# Reading a minibinder's interface with an MPN domain protein

The site on this MPN domain-containing protein from Staphylococcaceae poses a problem of mixed chemistry. Oily side chains sit among charged and polar ones, on both helices and loops, and any group a binder covers must give up some contact with water. Every structure and effect on binding described here is a computed estimate, plausible but unmeasured.

Target sequence: MKEEQYILKVLDLVQDYQVMKDERFKITQPSDVVKLLQKEIGSCTREHFVMIGLNTKNEVTTLYTAHIGTLDMSIIHPRDSFQVAILNNCKSVIFAHNHPSQDVTPSVNDIVVSKKLKLIGDLLSIDVLDSLVVSNDKYESLAELELLETEININDLLV

Starting minibinder, 92 residues: GWTPDDREAVAAMDAVLYALDPFLEEDGRIAREDPPGSENVLRVNVDPDGDGASFEQVRGRPFTDEARRRSRALAAALAAFKRVRRRRRARQ

Co-folded model of the target and the binder:
């Protein structure tokens, strides 16, 4: 019996993309992507939560807007972001969002969401290098603030 | 549209996320399944460049049957996902 005899339910997920004018570039530190992020989301009047995807050469290849609006654990779905990372064969990712207020101080929600994404990335072997908060002319790095480590030893997942 | 390979990779990730969910607290912490004061701990050896995850018991007291089932489900999902990831990377 051949699979051609069956009705396939097509999942409505379209990988569509825009080719940006920006050439791929290699990063060595969080600030290497800040100018790109400030151009793309720094002036937005609503919060934009984005994922930057990196290939095995640590080059920026992908920009994905995962959510527009207030960040909340119930709204940010790790599946959406990591699905894009997997389908685009990203080795690692950087998460980022803007604060329309231009104050880049991370909120409690920013920290909790970022730690959850870091944990899931570690399990999926997709390294979350940082989570950045940006404005027009400032940024803050959760990694530099030492706020991006998980509170749970991975060994405890399987007790 | 999606290729069959894409569907397999996403399904494998979904299996990991589904198996992980019972271990997560709302605030992103990992829930322990054992009673308070339990010394039962399994070590997860995850090598980003290796053959995936392996598990070993580092403490002697048995876990509940439910905790053991959840741990095995997560381990199986992780192993399957890492196999799919390796196959996709080999195509690059």
């Amino acid at each position: 019996m051949k699979e051609e005899q069956y009705i396939l339910k097509v999942l409505d997920l379209v990988q569509d993309y825009q080719v940006m004018k920006d050439e791929r570039f290699k990063i060595t530190q969080p600030s290497d992507v800040v100018k790109l992020l400030q151009k793309e989301i720094g002036s937005c009047t609503r919060e934009h939560f984005v994922m930057i995807g990196l290939n095995t050469k640590n080059e920026v290849t992908t920009l994905y807007t995962a959510h527009i609006g207030t960040l909340d654990m119930s709204i940010i779905h790790p599946r959406d972001s990591f699905q894009v990372a997997i389908l685009n064969n990203c080795k690692s990712v950087i998460f980022a969002h803007n604060h329309p207020s231009q104050d880049v101080t991370p909120s409690v929600n920013d920290i909790v969401v970022s730690k959850k994404l870091k944990l899931i990335g570690d399990l999926l072997s997709i390294d979350v290098l940082d989570s950045l908060v940006v404005s027009n002319d400032k940024y803050e790095s959760l990694a530099e603030l030492e706020l991006l480590e998980t509170e749970i030893n991975i060994n405890d997942l399987l007790v | 549209g999606w290729t069959p390979d894409d569907r397999e990779a996403v399904a494998a990730m979904d299996a990991v996320l589904y198996a992980l969910d019972p271990f997560l607290e709302e605030d992103g912490r990992i829930a322990r399944e054992d009673p308070p004061g339990s010394e039962n701990v399994l070590r997860v050896n995850v090598d980003p460049d290796g053959d995936g995850a392996s598990f070993e018991q580092v403490r002697g007291r048995p876990f509940t049957d439910e905790a053991r089932r959840r741990s095995r489900a997560l381990a199986a999902a992780l192993a399957a996902f890492k196999r799919v990831r390796r196959r996709r990377r080999a195509r690059q």

Each step edits the best design so far and is compared with it. Edits carry forward only where stated. Target residues are always labelled as such, and all others belong to the binder.

## The two helices

Step 1 makes R88→W in helix 2, where the arginine only grazes target I86, L87 and N89. The edit is predicted to diminish binding. The tryptophan rests against target N89 and hydrogen-bonds to it, so the contacts alone do not explain the loss.

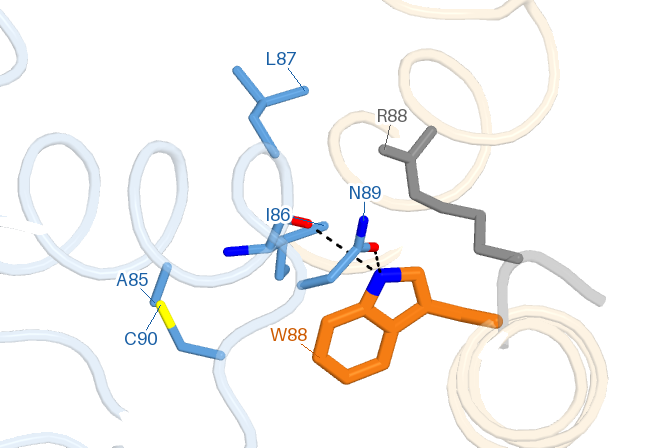
R88→W beside target I86, L87 and N89, with the old side chain gray, the new one orange and target residues blue. The close-ups each come from a single predicted structure, whose polar contacts are dashed; the text follows the consensus of the predictions, so the two can differ.

Step 2 tries L17→Q in helix 1, replacing a leucine that lies against target R79 and I120. This is predicted to diminish binding greatly, and the binder can no longer be placed with confidence. Leucine probably covers the isoleucine and the arginine's hydrocarbon stem, a setting where a polar amide would shed water for little return.

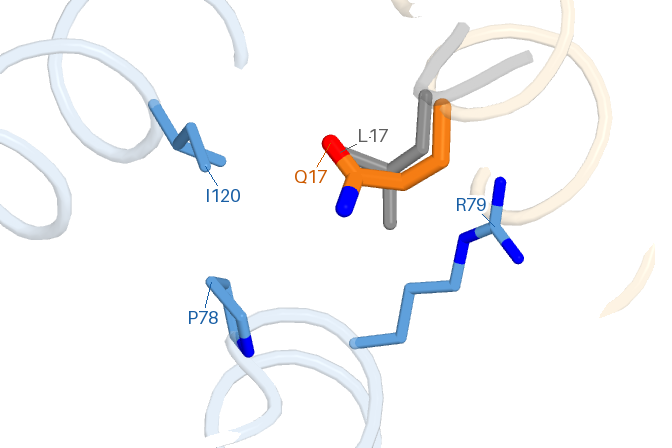
L17→Q with target P78, R79 and I120.

In step 3, L78→V shortens a helix 2 side chain that touches target L123. The change is predicted to boost binding and is carried forward. Valine still meets target L123, while the binder shifts so that L20 reaches target I120 and Q92 leaves target N89. The smaller side chain may let the helices settle more favorably.

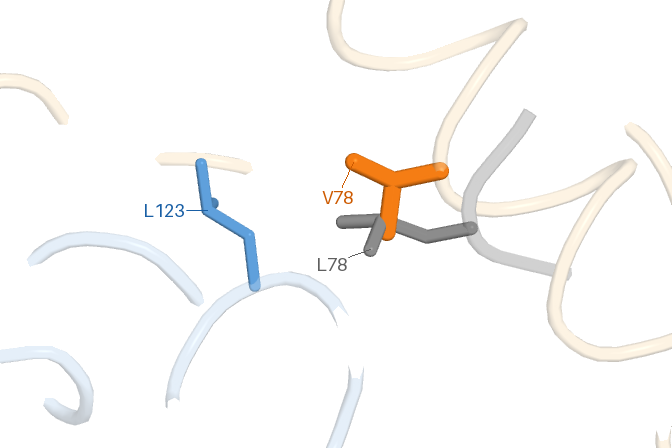
L78→V next to target L123.

Step 4 combines D6→R + R29→Q in helix 1, where D6 touches target L87 and R29 touches target V112. Together they are predicted to diminish binding. Both contacts persist and R6 also reaches target Q15, but the binder moves, and R88 loses hydrogen bonds to target N89 and the backbone of target I86 and L87. That loss may be the cost, though neither edit can be singled out.

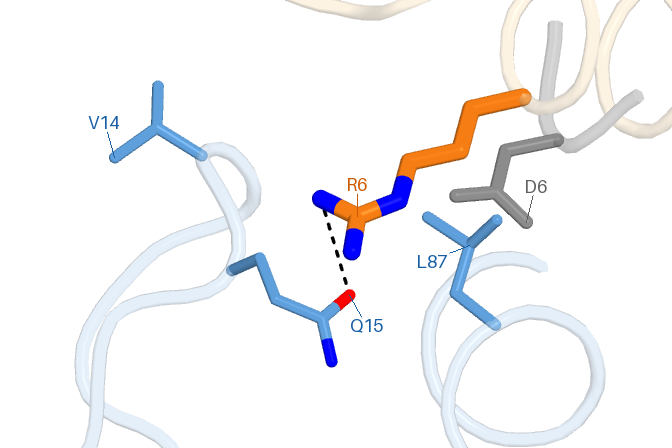
D6→R with target V14, Q15 and L87.

## The far end of helix 1 and strand 1

Step 5 introduces E33→Y at a helix 1 position with no lasting target contact. Predicted binding stays about the same. The tyrosine finds no steady partner either, so its ring presumably adds little buried surface.

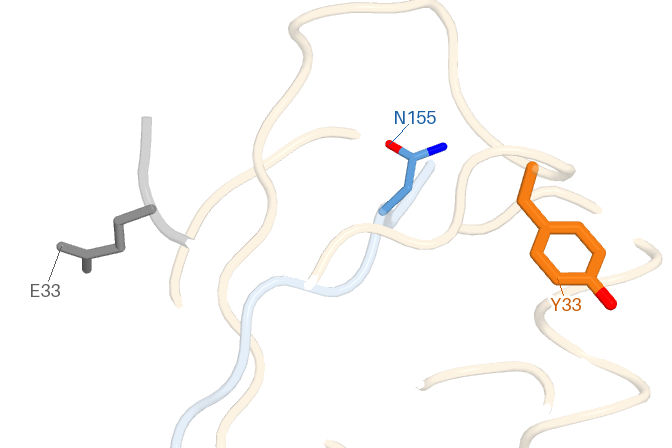
E33→Y near target N155, with the old binder overlaid on the new pose.

Step 6 replaces the same unengaged glutamate through E33→L. Again, binding is predicted to hold level. The binder shifts and leucine touches target K115, but contact with a flexible lysine at the rim may be worth little.

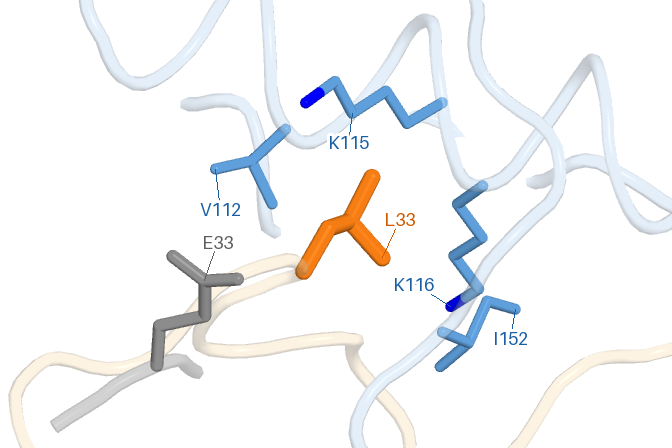
E33→L with target V112, K115, K116 and I152, the old binder overlaid on the new pose.

Next door, step 7 reverses a charge with R32→D; in the best design so far, this arginine has no steady target partner. The prediction is essentially unchanged. Aspartate is also unengaged, which may explain the tolerance. Elsewhere, F23 meets target L158 and V46 meets target L123, without evident benefit.

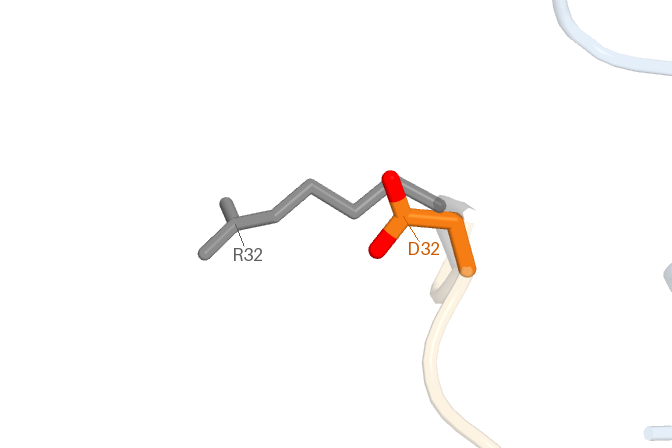
R32→D, with the old binder overlaid on the new pose and no target residue near enough to draw.

Step 8 makes L42→I in strand 1, where leucine leans on target L157. No appreciable change in binding is predicted. Isoleucine lies against target I154 and forms a backbone-to-backbone hydrogen bond with target I152. Either isomer can supply that bond and a similar oily surface, which probably makes them interchangeable.

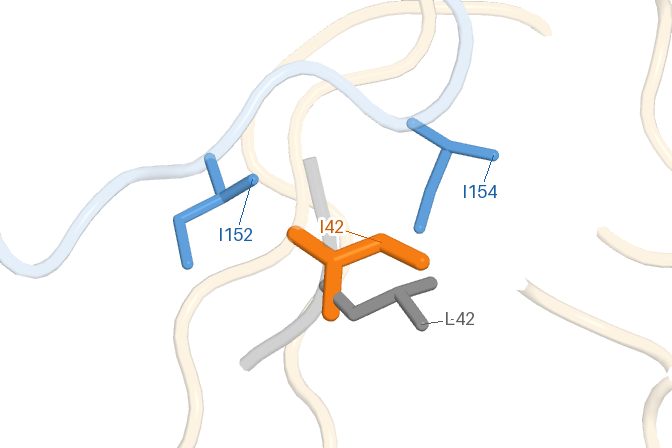
L42→I with target I152 and I154, the old binder overlaid on the new pose.

## Helix 1, the N-terminal loop and strand 2

Step 9 pairs L17→V + R32→Q. The leucine contacts target R79 and I120, while the arginine has no stable partner. The pair is predicted to diminish binding. The binder shifts, and neither new residue holds a target contact. Since position 32 tolerated aspartate, the likelier cause is V17, nonpolar but apparently too short.

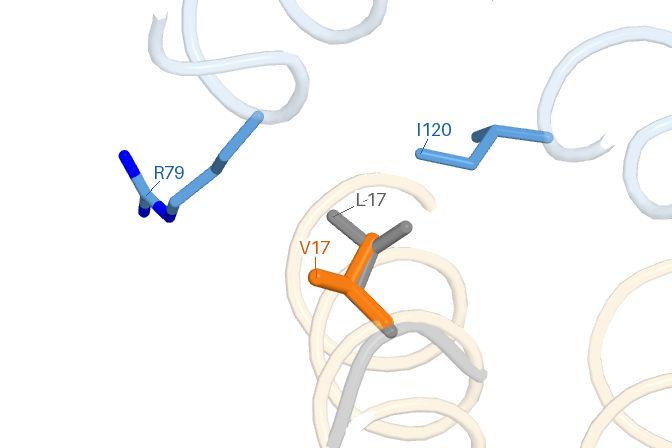
L17→V with target R79 and I120.

Step 10 makes W2→L + D27→L. In the N-terminal loop, W2 rests on target Q83, while D27 in helix 1 just brushes target M73. These edits are predicted to boost binding greatly, and both are kept alongside V78.

Now L2 meets target L87 and L27 meets target I154. The binder also shifts, bringing L24 onto target L119, R32 onto target L158 and L74 onto target L123. Broader burial of nonpolar surface is a plausible reason for the gain, but the credit cannot be divided between the two leucines.

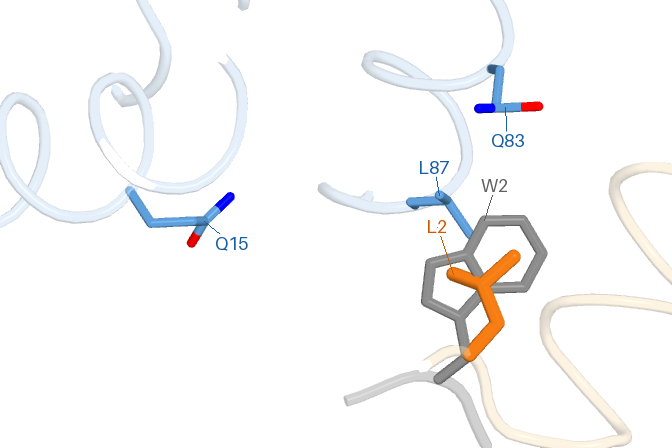
W2→L with target Q15, Q83 and L87.

Step 11 tests D14→W + F55→E. In helix 1, D14 forms a salt bridge with target R79; in strand 2, F55 covers target L123. The combination is predicted to diminish binding. Tryptophan still touches target R79 but cannot pair with its charge, and E55 has no steady contact. As the binder moves, N40 loses its hold on target I154, and gains such as a salt bridge from D21 to target K116 apparently fail to compensate. Either edit could be responsible.

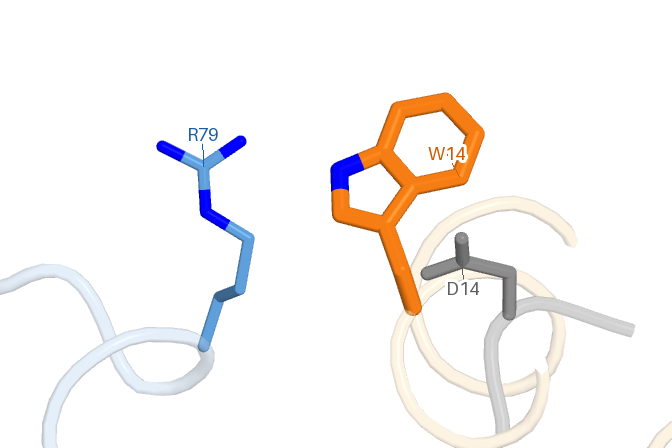
D14→W beside target R79.

## Helix 2 and its partner helix

Step 12 makes F81→L in helix 2, where the ring lies against target I86 and L124. Predicted binding is about level. Leucine retains only target L124, and R85 loses its hydrogen bond to the backbone of target C90, while V44 gains target L123. A smaller nonpolar residue seems sufficient here.

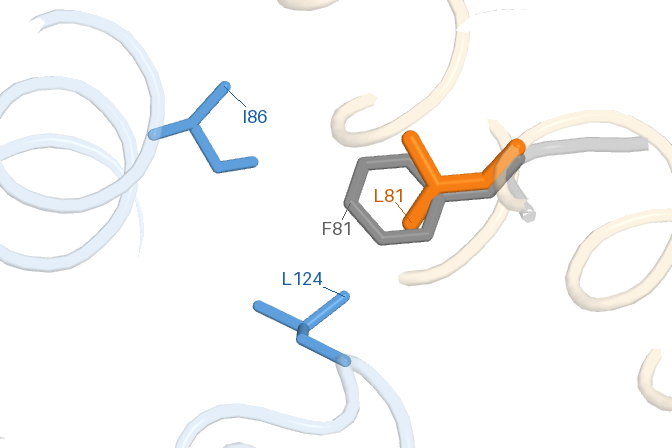
F81→L with target I86 and L124.

Step 13 revisits R88→W. In the best design so far, the arginine hydrogen-bonds to target N89 and the backbone of target I86 and L87. This time the edit is predicted to leave binding much as it is. Tryptophan lies against target L87 and N89, and the binder's R89 replaces Q92 in bonding to target N89. These exchanges may balance, and the contrast with step 1 suggests that an edit's effect depends on the surrounding design.

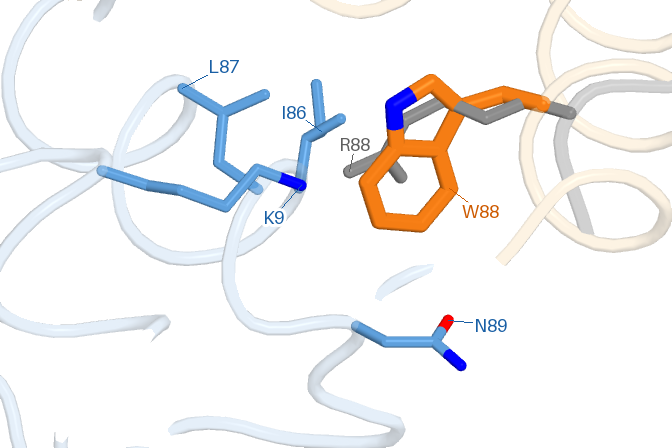
R88→W with target K9, I86, L87 and N89.

Step 14 edits both helices with L17→D + V78→F. Beforehand, L17 touches target R79 and I120, and V78 touches target L123. Binding is predicted to diminish sharply. Phenylalanine keeps target L123, but aspartate holds no contact, even with the positive target R79 nearby. V16 also loses target L123, and R88 its bond to the backbone of target I86. The other variants at position 17 point to the missing leucine, although the bulkier F78 may contribute.

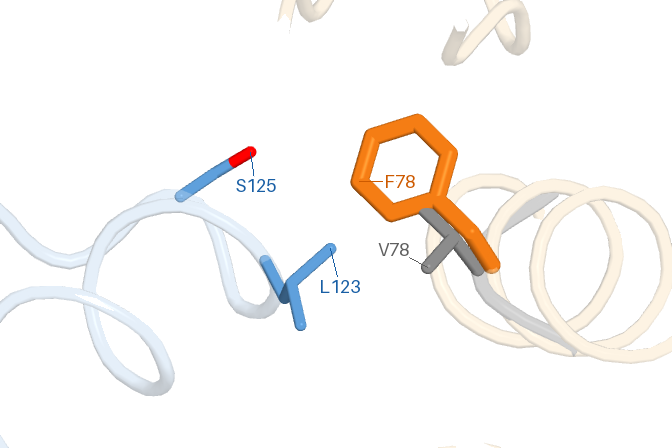
V78→F with target L123 and S125.

## Along strand 1

Step 15 tries V46→T, at a valine that only skims target D122, L123 and S125. The edit is predicted to be roughly neutral. Threonine has a similar shape and barely reaches target D122, so its hydroxyl probably remains in water.

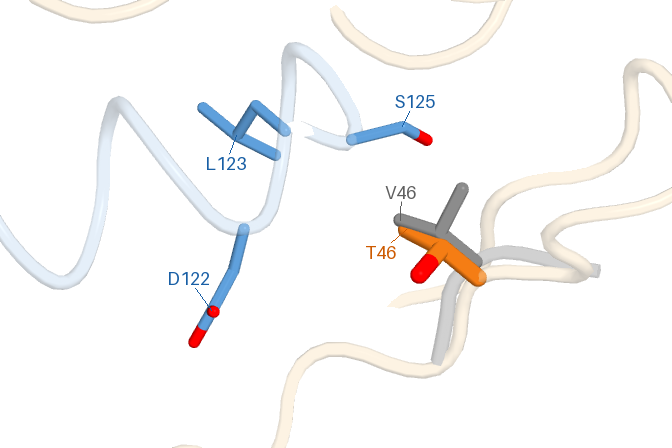
V46→T near target D122, L123 and S125.

Step 16 makes V41→N + R43→Y. The valine lies against target E151 and N153, and the arginine forms a salt bridge with target E151. This pair is predicted to diminish binding. N41 keeps only target N153, while Y43 touches target T150 and E151 without pairing charges. Other losses include N40's hydrogen bond to target N155. The missing salt bridge is a plausible cause, but it cannot be separated from the loss of valine.

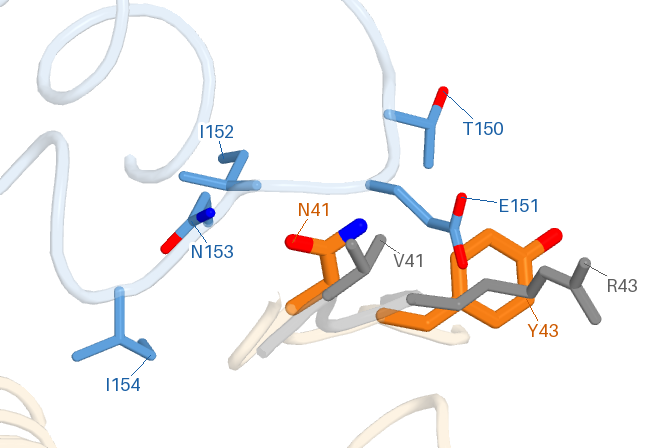
V41→N + R43→Y along target T150, E151, I152, N153 and I154.

## The whole interface

The best design overall comes from step 10 and carries W2→L + D27→L + L78→V. Together these edits are predicted to boost binding greatly over the start, and the interface is modelled with confidence.

Final sequence: GLTPDDREAVAAMDAVLYALDPFLEELGRIAREDPPGSENVLRVNVDPDGDGASFEQVRGRPFTDEARRRSRALAAAVAAFKRVRRRRRARQ

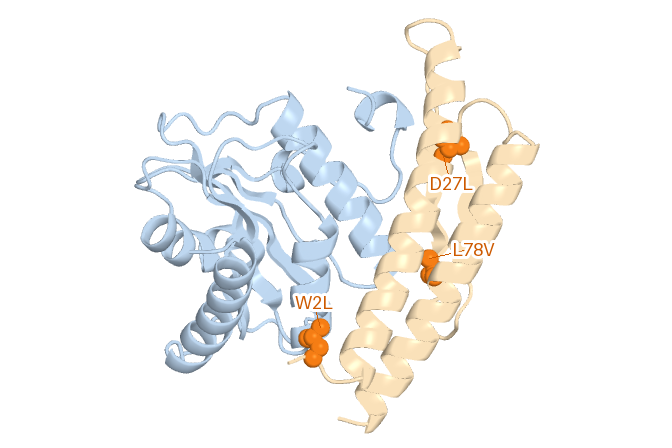
The final complex, with the target pale blue, the binder pale orange and the side chains changed by W2→L + D27→L + L78→V as orange spheres.

The predictions favor broad nonpolar cover over the target's helices. L2, V10 and M13 cover the region of target Q83, I86 and L87, while V16, L17, L20, L24, F55, L74, V78 and F81 surround target L119, I120, L123 and L124. L27 extends this cover to target I154. Size appears to matter: position 17 favors leucine, position 78 prefers valine to leucine, and position 81 accepts phenylalanine or leucine.

Around this core, the favored design matches polar partners. Acidic D14 pairs with target R79, basic R43 pairs with target E151, and the backbones of N40 and L42 bond to those of target I154 and I152, respectively.

Above all, the predictions argue against a polar or shorter residue at position 17. Less certainly, because those edits came in pairs, they discourage breaking either salt bridge, making positions 41 or 55 polar, or combining R6 with Q29. Tryptophan at 88 brings no predicted advantage, and positions 32, 33 and 46 tolerate the single edits tried without rewarding them.